Interviewer: The starting design is a 77-residue minibinder, and its target is a bacterial integrase DNA-binding domain-containing protein, possibly just one domain of it.

The target sequence is: MSLTDIACKNAKCADGRAYQRFADSGGLYLEVTATGSKLWRWKYSVNVKEKRLAVGVYPEVTLAQARRARDDAPLVLKGCTDQN

The starting design is: SFAESFFYILQLLVTAKTKKEYLAALNMLDNFITAYKKANGKSKMGKRVVKILKEFLKYFKSAFEKYKKAGKFEPEQ

A model of the two together, with the target as the first chain:
């Protein structure tokens, strides 16, 4: 169910939709708009509310880079919200 | 909060249309890192976060050069 580099390159928004999302893992997904723009987003939850962080634009930000951002983002969130 | 500021800056970086907008957002990220380090940089957790934040800064600086080379930015006014 994870994305591949080829899947990212070929991802398209289906006719009649404003956008289409293609999931990787760990909350990372590629959001493809009707005009063909491809945006990396990371889905996370805060107090049972889902939020979506924009982390880059494909193809200048690669799948590997987006995955690194996904892996690092939880620690940043914890460190920015943690009450010591 | 730091979390809200970080996410706002990231949103600015990914939605910037001009070089000027993107560079302003990079400066905001740099300033954010300085402020975060000042407030949290002595703790073990804070040191890890600062290191990761600096990697995000490098990442977006590299992306700036790629976007510029690819002609992704709109003309300045």
């Amino acid at each position: 169910m994870s994305l591949t580099d080829i899947a990212c390159k070929n991802a398209k928004c289906a006719d009649g939709r404003a956008y289409q999302r293609f999931a990787d893992s760990g909350g990372l997904y590629l959001e493809v708009t009707a005009t063909g723009s491809k945006l990396w987003r990371w889905k996370y939850s805060v107090n049972v509310k889902e939020k979506r962080l924009a982390v880059g634009v494909y193809p200048e930000v690669t799948l590997a880079q987006a995955r690194r951002a996904r892996d690092d983002a939880p620690l940043v969130l914890k460190g920015c919200t943690d009450q010591n | 909060s730091f979390a809200e500021s970080f996410f706002y800056i990231l949103q600015l970086l990914v939605t910037a249309k001009t070089k000027k907008e993107y560079l302003a957002a990079l400066n905001m990220l740099d300033n954010f890192i300085t402020a975060y380090k000042k407030a949290n940089g002595k703790s073990k957790m804070g040191k890890r976060v600062v290191k990761i934040l600096k990697e995000f800064l490098k990442y977006f600086k590299s992306a700036f050069e790629k976007y510029k080379k690819a002609g992704k930015f709109e003309p300045e006014q």

How does the binder sit?

Designer: Every structure and outcome here comes from computed models of the complex, not from measurement. On the binder's first helix, Phe2, Ala3 and Phe6 meet target Val76 and Cys80, while Phe7, Leu10 and Val14 lie against the target's strands. Tyr36, on the second helix, reaches target Gly79 and Cys80. The third helix runs along the target's helical face from Lys78 to Gln65, and binder Lys66, Tyr67 and Lys72 gather at Glu60 in a target loop.

Interviewer: What does F32I do?

Designer: Binder Phe32, in the second helix, only grazes target Cys80. With isoleucine the design is predicted to bind worse than the start. It has no reliable pose, so contacts cannot explain the loss, though the ring may help support the binder's own fold.

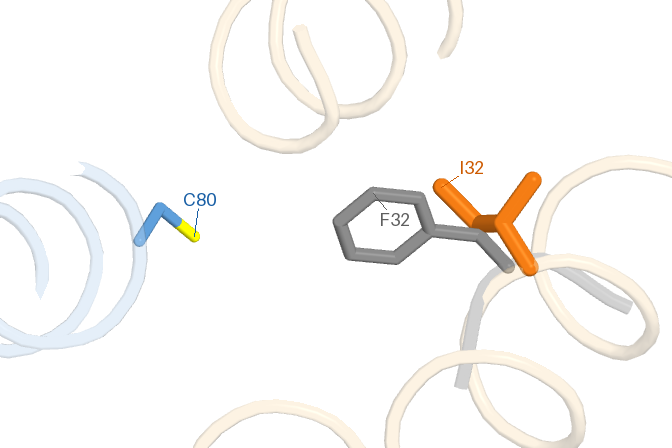
The F32I swap beside target Cys80, with the old side chain in gray, the new one in orange and target residues in blue. In every panel, a dashed line is a polar contact in that particular model; some don't hold up in repeat predictions, and the text doesn't count them.

Interviewer: And Y36W, on the same helix?

Designer: Binder Tyr36 rests against target Gly79 and Cys80 and hydrogen bonds to the Gly79 backbone. Predicted affinity is far lower than for the start, and the binder's placement becomes uncertain. Glycine lets a ring come close to the target's backbone, and tryptophan's double ring may be too bulky for that fit.

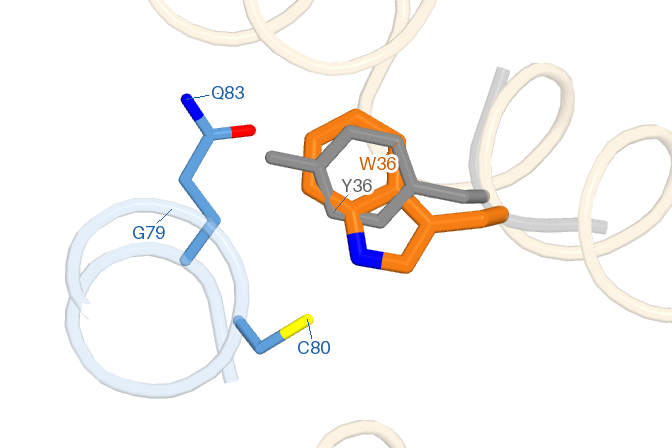
The Y36W swap with target Gly79, Cys80 and Gln83.

Interviewer: How does F56N fare?

Designer: Phe56, in the binder's third helix, lies over target Ala69 and Asp72. The swap is a predicted loss, so the start remains the current lead. No dependable pose emerges, but a small, polar asparagine probably cannot cover that stretch of helix as a broad ring does.

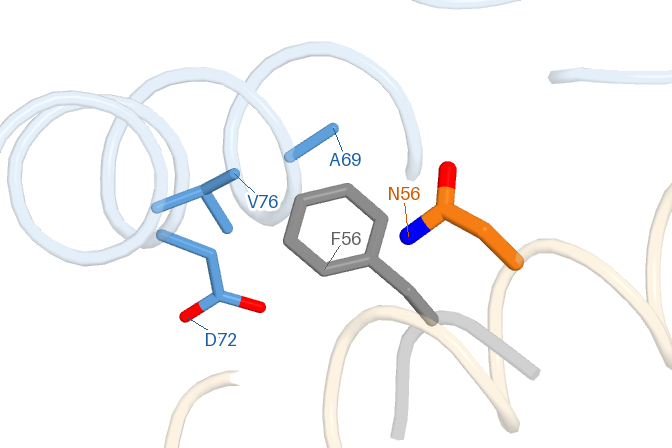
The F56N swap with target Ala69, Asp72 and Val76.

Interviewer: What about Y67R?

Designer: Binder Tyr67, late in the third helix, leans on target Glu60. This design is predicted to bind far better and becomes the current lead. Arg67 keeps the contact and adds a salt bridge to Glu60, while binder Lys72 gives up its own. Binder Ala63 now also touches Glu60, and binder Tyr59 picks up target Val55 and Ala69. Pairing the charge from the helix instead of from a loop may seat this end of the binder more firmly.

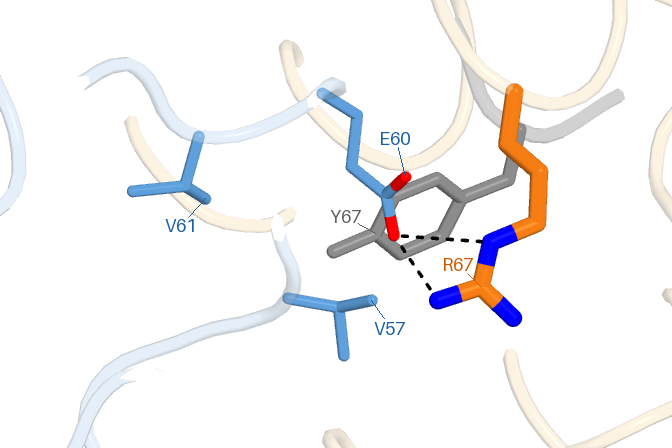
The Y67R swap with target Val57, Glu60 and Val61.

Interviewer: What happens with L53R?

Designer: Leu53, in the binder's third helix, makes only light contact with target Val76. The modelled interface deteriorates sharply against the current lead, leaving no trustworthy pose. The leucine probably occupies a mostly buried, nonpolar space, where a long, charged side chain is costly.

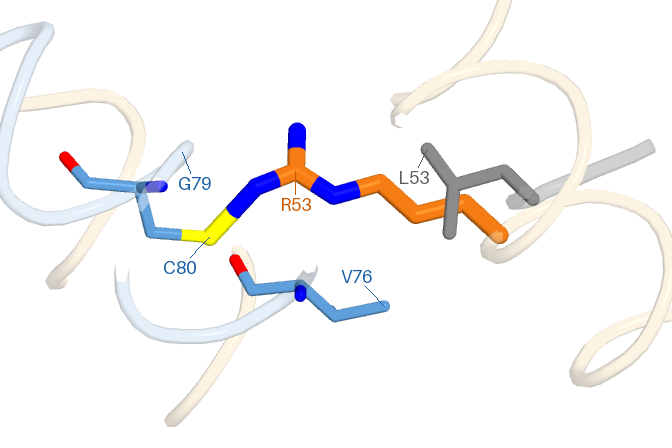
The L53R swap with target Val76, Gly79 and Cys80.

Interviewer: And L10A, in the first helix?

Designer: Binder Leu10 sits against the target's Leu53, on a strand. Predicted affinity is higher with alanine, so the current lead now carries L10A/Y67R. Ala10 touches target Ala54, and binder Gln11 gains a hydrogen bond to target Arg41. Binder Phe7 trades target Leu77 for Arg52, and binder Val49 reaches target Val76. The smaller side chain seems to let the helix settle against the strands.

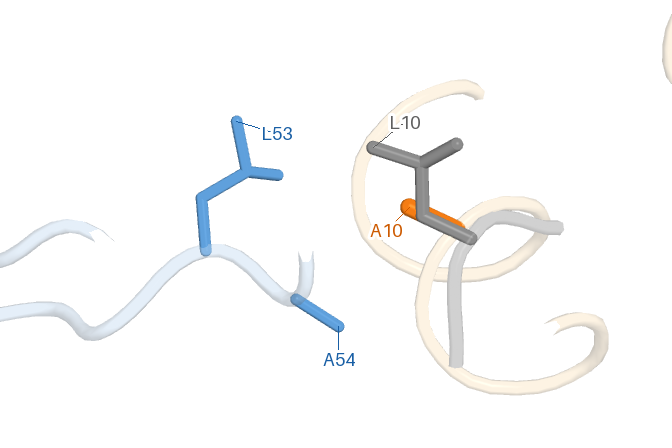
The L10A swap with target Leu53 and Ala54.

Interviewer: How does L53Y compare with that lead?

Designer: Binder Leu53 still just brushes target Val76. Tyrosine brings a large predicted loss, and the binder cannot be placed with confidence. Arginine and tyrosine are both larger and more polar than leucine, which suggests a snug hydrophobic site. A residue can matter even when it hardly meets the target.

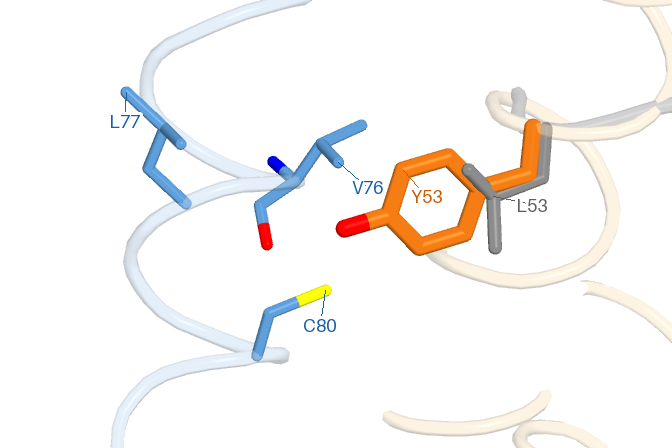
The L53Y variant laid onto the earlier design's pose, with target Val76, Leu77 and Cys80.

Interviewer: What does Y36F do?

Designer: It removes the hydroxyl through which binder Tyr36 bonds to the backbone of target Gly79. Predicted affinity is about the same, and the current lead keeps tyrosine. Phe36 still lies against target Gly79 and Cys80, so the fit of the ring appears to count for more than the hydrogen bond.

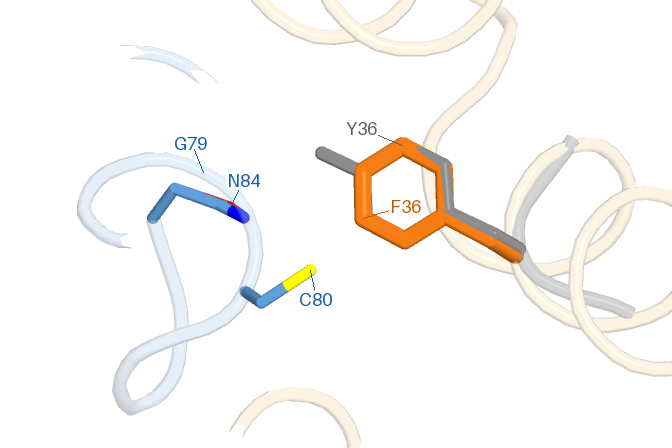
The Y36F swap with target Gly79, Cys80 and Asn84.

Interviewer: What comes of F7H?

Designer: Binder Phe7 contacts target Arg52 and Leu53 in the current lead. The histidine design is predicted to bind worse. His7 touches target Tyr44 and Leu53 and even hydrogen bonds to Tyr44. That bond probably does not repay the cost of taking a polar ring out of water and setting it on a greasy patch.

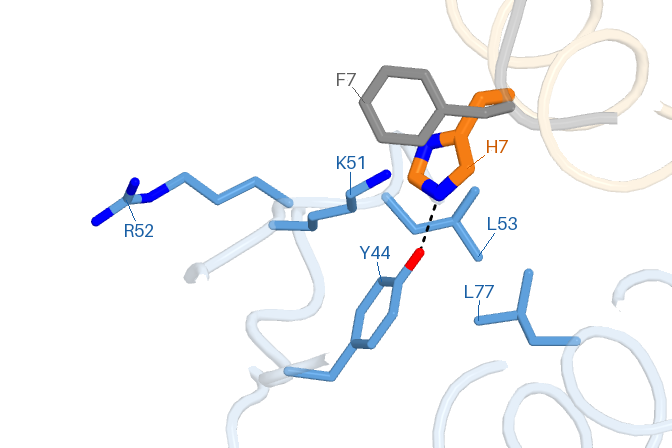
The F7H swap with target Tyr44, Lys51, Arg52, Leu53 and Leu77.

Interviewer: And K66S?

Designer: Lys66, in the binder's third helix, lies along target Glu60 and hydrogen bonds to its backbone. Predicted affinity is much lower with serine. Ser66 still touches Glu60, but the bond is gone. Serine is probably too short to make it, and the swap also removes a positive charge beside an acidic residue.

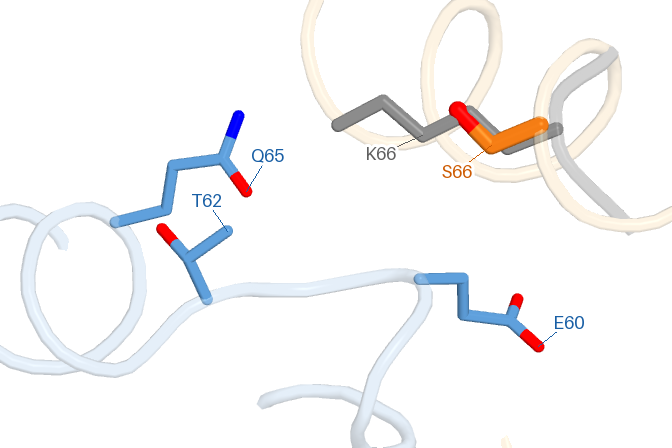
The K66S swap with target Glu60, Thr62 and Gln65.

Interviewer: How about Y59V?

Designer: Binder Tyr59, also in the third helix, hydrogen bonds to the backbone of target Val55 and contacts Val61 and Gln65. The modelled interface improves, making L10A/Y59V/Y67R the current lead. Val59 keeps only the Gln65 contact, but binder Phe56 gains target Val76 and binder Phe60 gains target Gly56. Binder Glu55 also no longer sits close to the like charge of target Asp72. Removing the bulky tyrosine may let the neighbouring rings settle in, outweighing the lost bond.

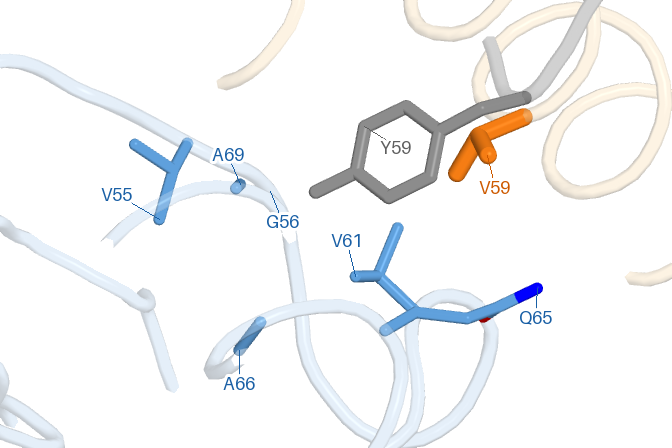
The Y59V swap with target Val55, Gly56, Val61, Gln65 and Ala69.

Interviewer: What does Q11E change?

Designer: Gln11, in the binder's first helix, hydrogen bonds to target Arg41. Predicted binding is essentially unchanged, so glutamine stays. Glu11 forms a salt bridge with Arg41, and binder Phe7 adds a contact with target Tyr44. The extra attraction may be offset by the cost of stripping water from the charges.

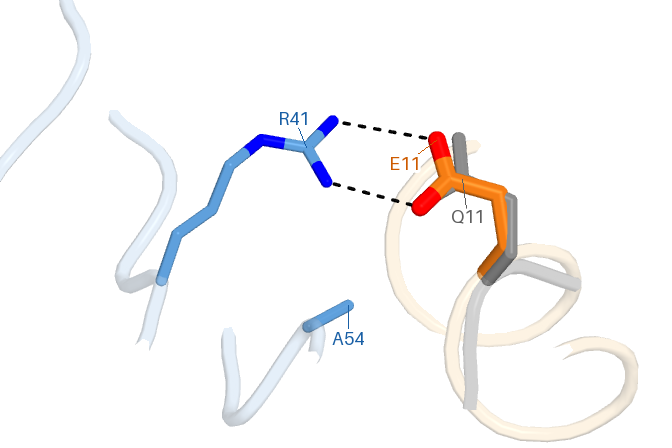
The Q11E swap with target Arg41 and Ala54.

Interviewer: And R48E?

Designer: Binder Arg48, early in the third helix, rests on target Leu75. The design is predicted to bind far worse. Glu48 still touches Leu75, yet binder Phe7, Ala10 and Gln11 lose their respective contacts with target Arg52, Ala54 and Arg41. The local contact does not explain this. Possibly the reversed charge, about a turn from target Asp72, shifts the whole binder.

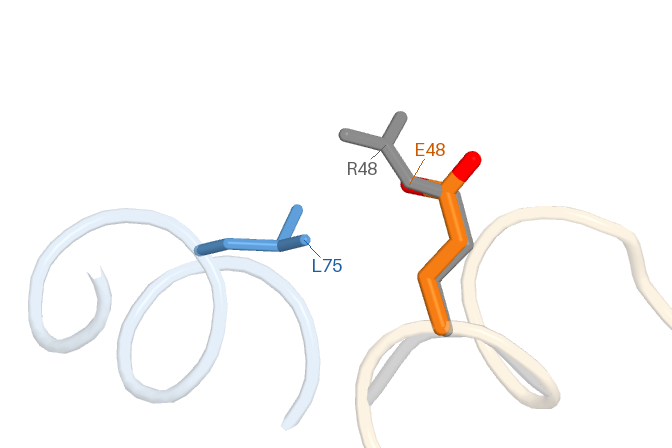
The R48E swap with target Leu75.

Interviewer: Where does Y36R land?

Designer: Binder Tyr36 has its ring on target Gly79 and Cys80, plus the bond to the Gly79 backbone. Arginine gives a large predicted loss. It keeps the hydrogen bond but loses the packing, and other contacts rearrange, with binder Gln11 letting go of target Arg41. Taken with phenylalanine and tryptophan, this suggests that the site needs a single aromatic ring.

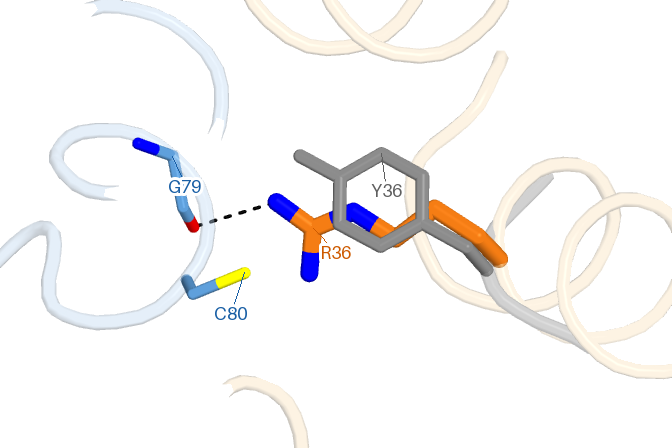
The Y36R swap with target Gly79 and Cys80.

Interviewer: What is the effect of R48T?

Designer: The swap replaces binder Arg48, whose long side chain lies on target Leu75. The modelled interface deteriorates greatly, with no reliable pose to inspect. Threonine is neutral, so repulsion alone cannot account for both losses at this position. Length, positive charge or both may be needed.

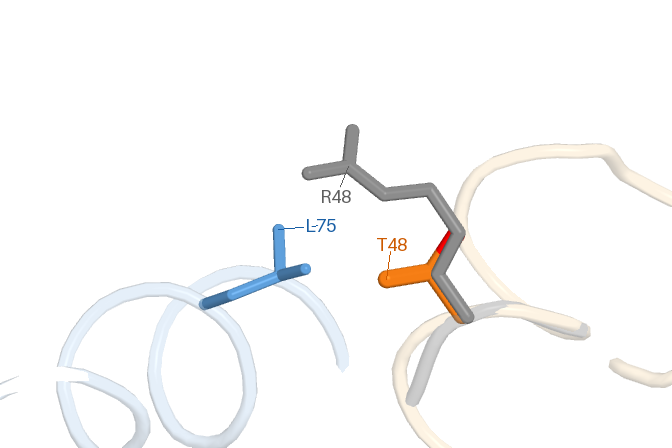
The R48T variant laid onto the earlier design's pose, with target Leu75.

Interviewer: What about A3L?

Designer: Ala3, near the start of the binder's first helix, touches target Cys80. There is no clear predicted gain or loss, and the swap is not kept. Leu3 reaches target Leu77 as well as Cys80, while binder Glu55 comes close to target Asp72 again. The extra packing and that repulsion may cancel.

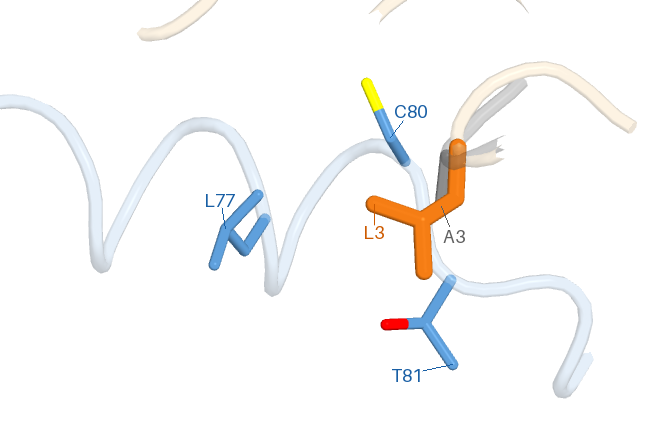
The A3L swap with target Leu77, Cys80 and Thr81.

Interviewer: How does F7I do?

Designer: Binder Phe7 now spans target Lys51, Arg52 and Leu53. The design is predicted to bind about as well, and the current lead stands. Ile7 contacts target Leu77 instead. Set beside histidine, this suggests that hydrophobic character matters more here than a ring or a particular partner.

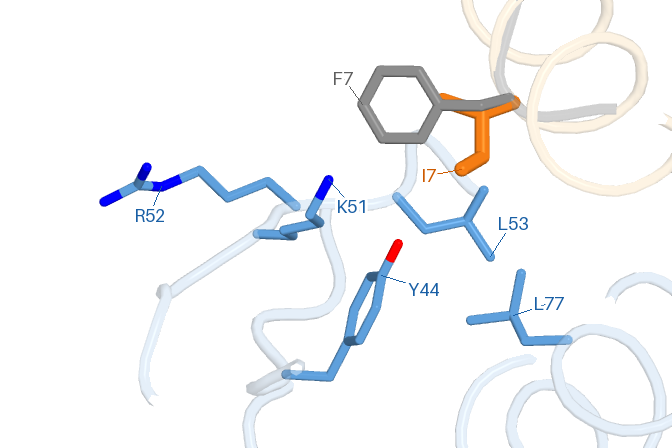
The F7I swap with target Tyr44, Lys51, Arg52, Leu53 and Leu77.

Interviewer: And R48K?

Designer: Binder Arg48 has target Leu75 as its partner. Predicted affinity holds level with lysine, so arginine is retained. Lys48 lies on Leu75 too. Unlike glutamate and threonine, lysine shares arginine's long carbon stem and positive tip, which is probably what this position needs.

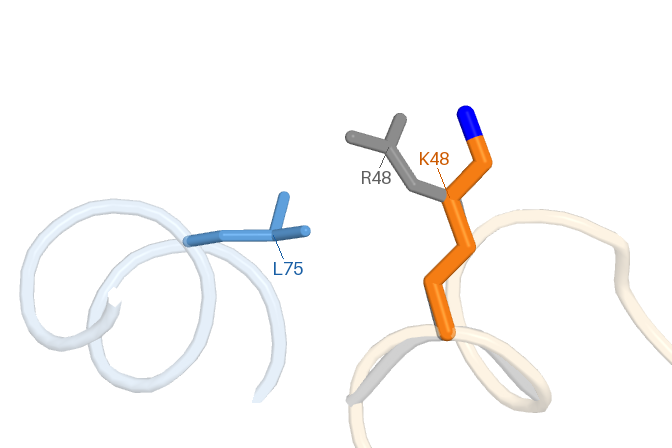
The R48K swap with target Leu75.

Interviewer: What happens with V14F?

Designer: Val14, in the binder's first helix, nestles among target Leu39, Ala54, Gly56 and Val57. Predicted affinity is far lower. Phe14 exchanges target Val57 for Arg41, while binder Ala10 loses target Ala54, binder Gln11 loses its bond to Arg41, and binder Phe7 shifts. The ring probably props the helix away from the strands.

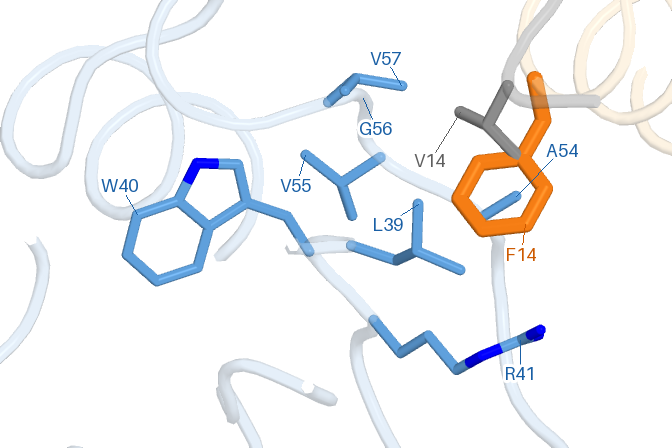
The V14F swap with target Leu39, Arg41, Ala54, Gly56 and Val57.

Interviewer: Which design ranks highest overall?

Designer: The one carrying L10A/Y59V/Y67R, which has a confidently modelled interface and is predicted to bind far better than the start.

Its sequence is: SFAESFFYIAQLLVTAKTKKEYLAALNMLDNFITAYKKANGKSKMGKRVVKILKEFLKVFKSAFEKRKKAGKFEPEQ

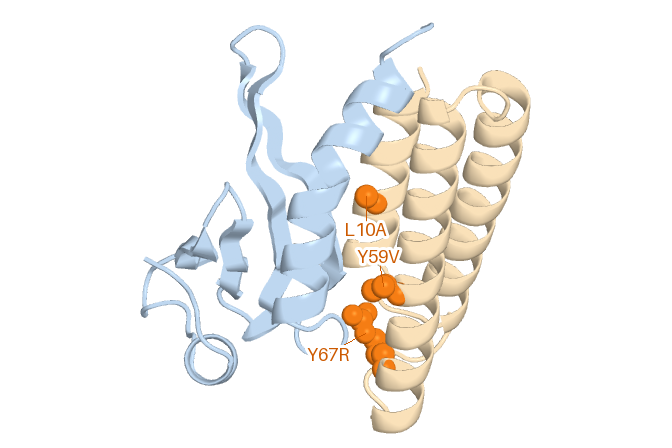
The whole final complex, with the target in pale blue, the binder in pale orange and the L10A/Y59V/Y67R side chains as orange spheres.

Interviewer: So what does this target want from a binder?

Designer: At target Glu60, the predictions favor long, positive side chains, with binder Lys66 bonding to the backbone and Arg67 pairing with the charge. Along the target's helical face, they favor phenylalanine at binder position 56, leucine at 53, and arginine or lysine at 48. Over target Gly79 and Cys80, they favor tyrosine or phenylalanine at binder position 36, with Phe32 kept nearby.

Elsewhere the models prefer compact residues: binder Ala10 and Val14 against the strands, and Val59 beside target Gln65. There is some freedom at binder position 3 for alanine or leucine, at 7 for phenylalanine or isoleucine, and at 11 for glutamine or glutamate.

The predictions argue against extra bulk at binder positions 14, 36 and 53, polar replacements at 7 and 56, short side chains at 48 and 66, and a negative charge at 48. On the nonpolar patches, they favor a side chain that fits over one that merely offers a hydrogen bond.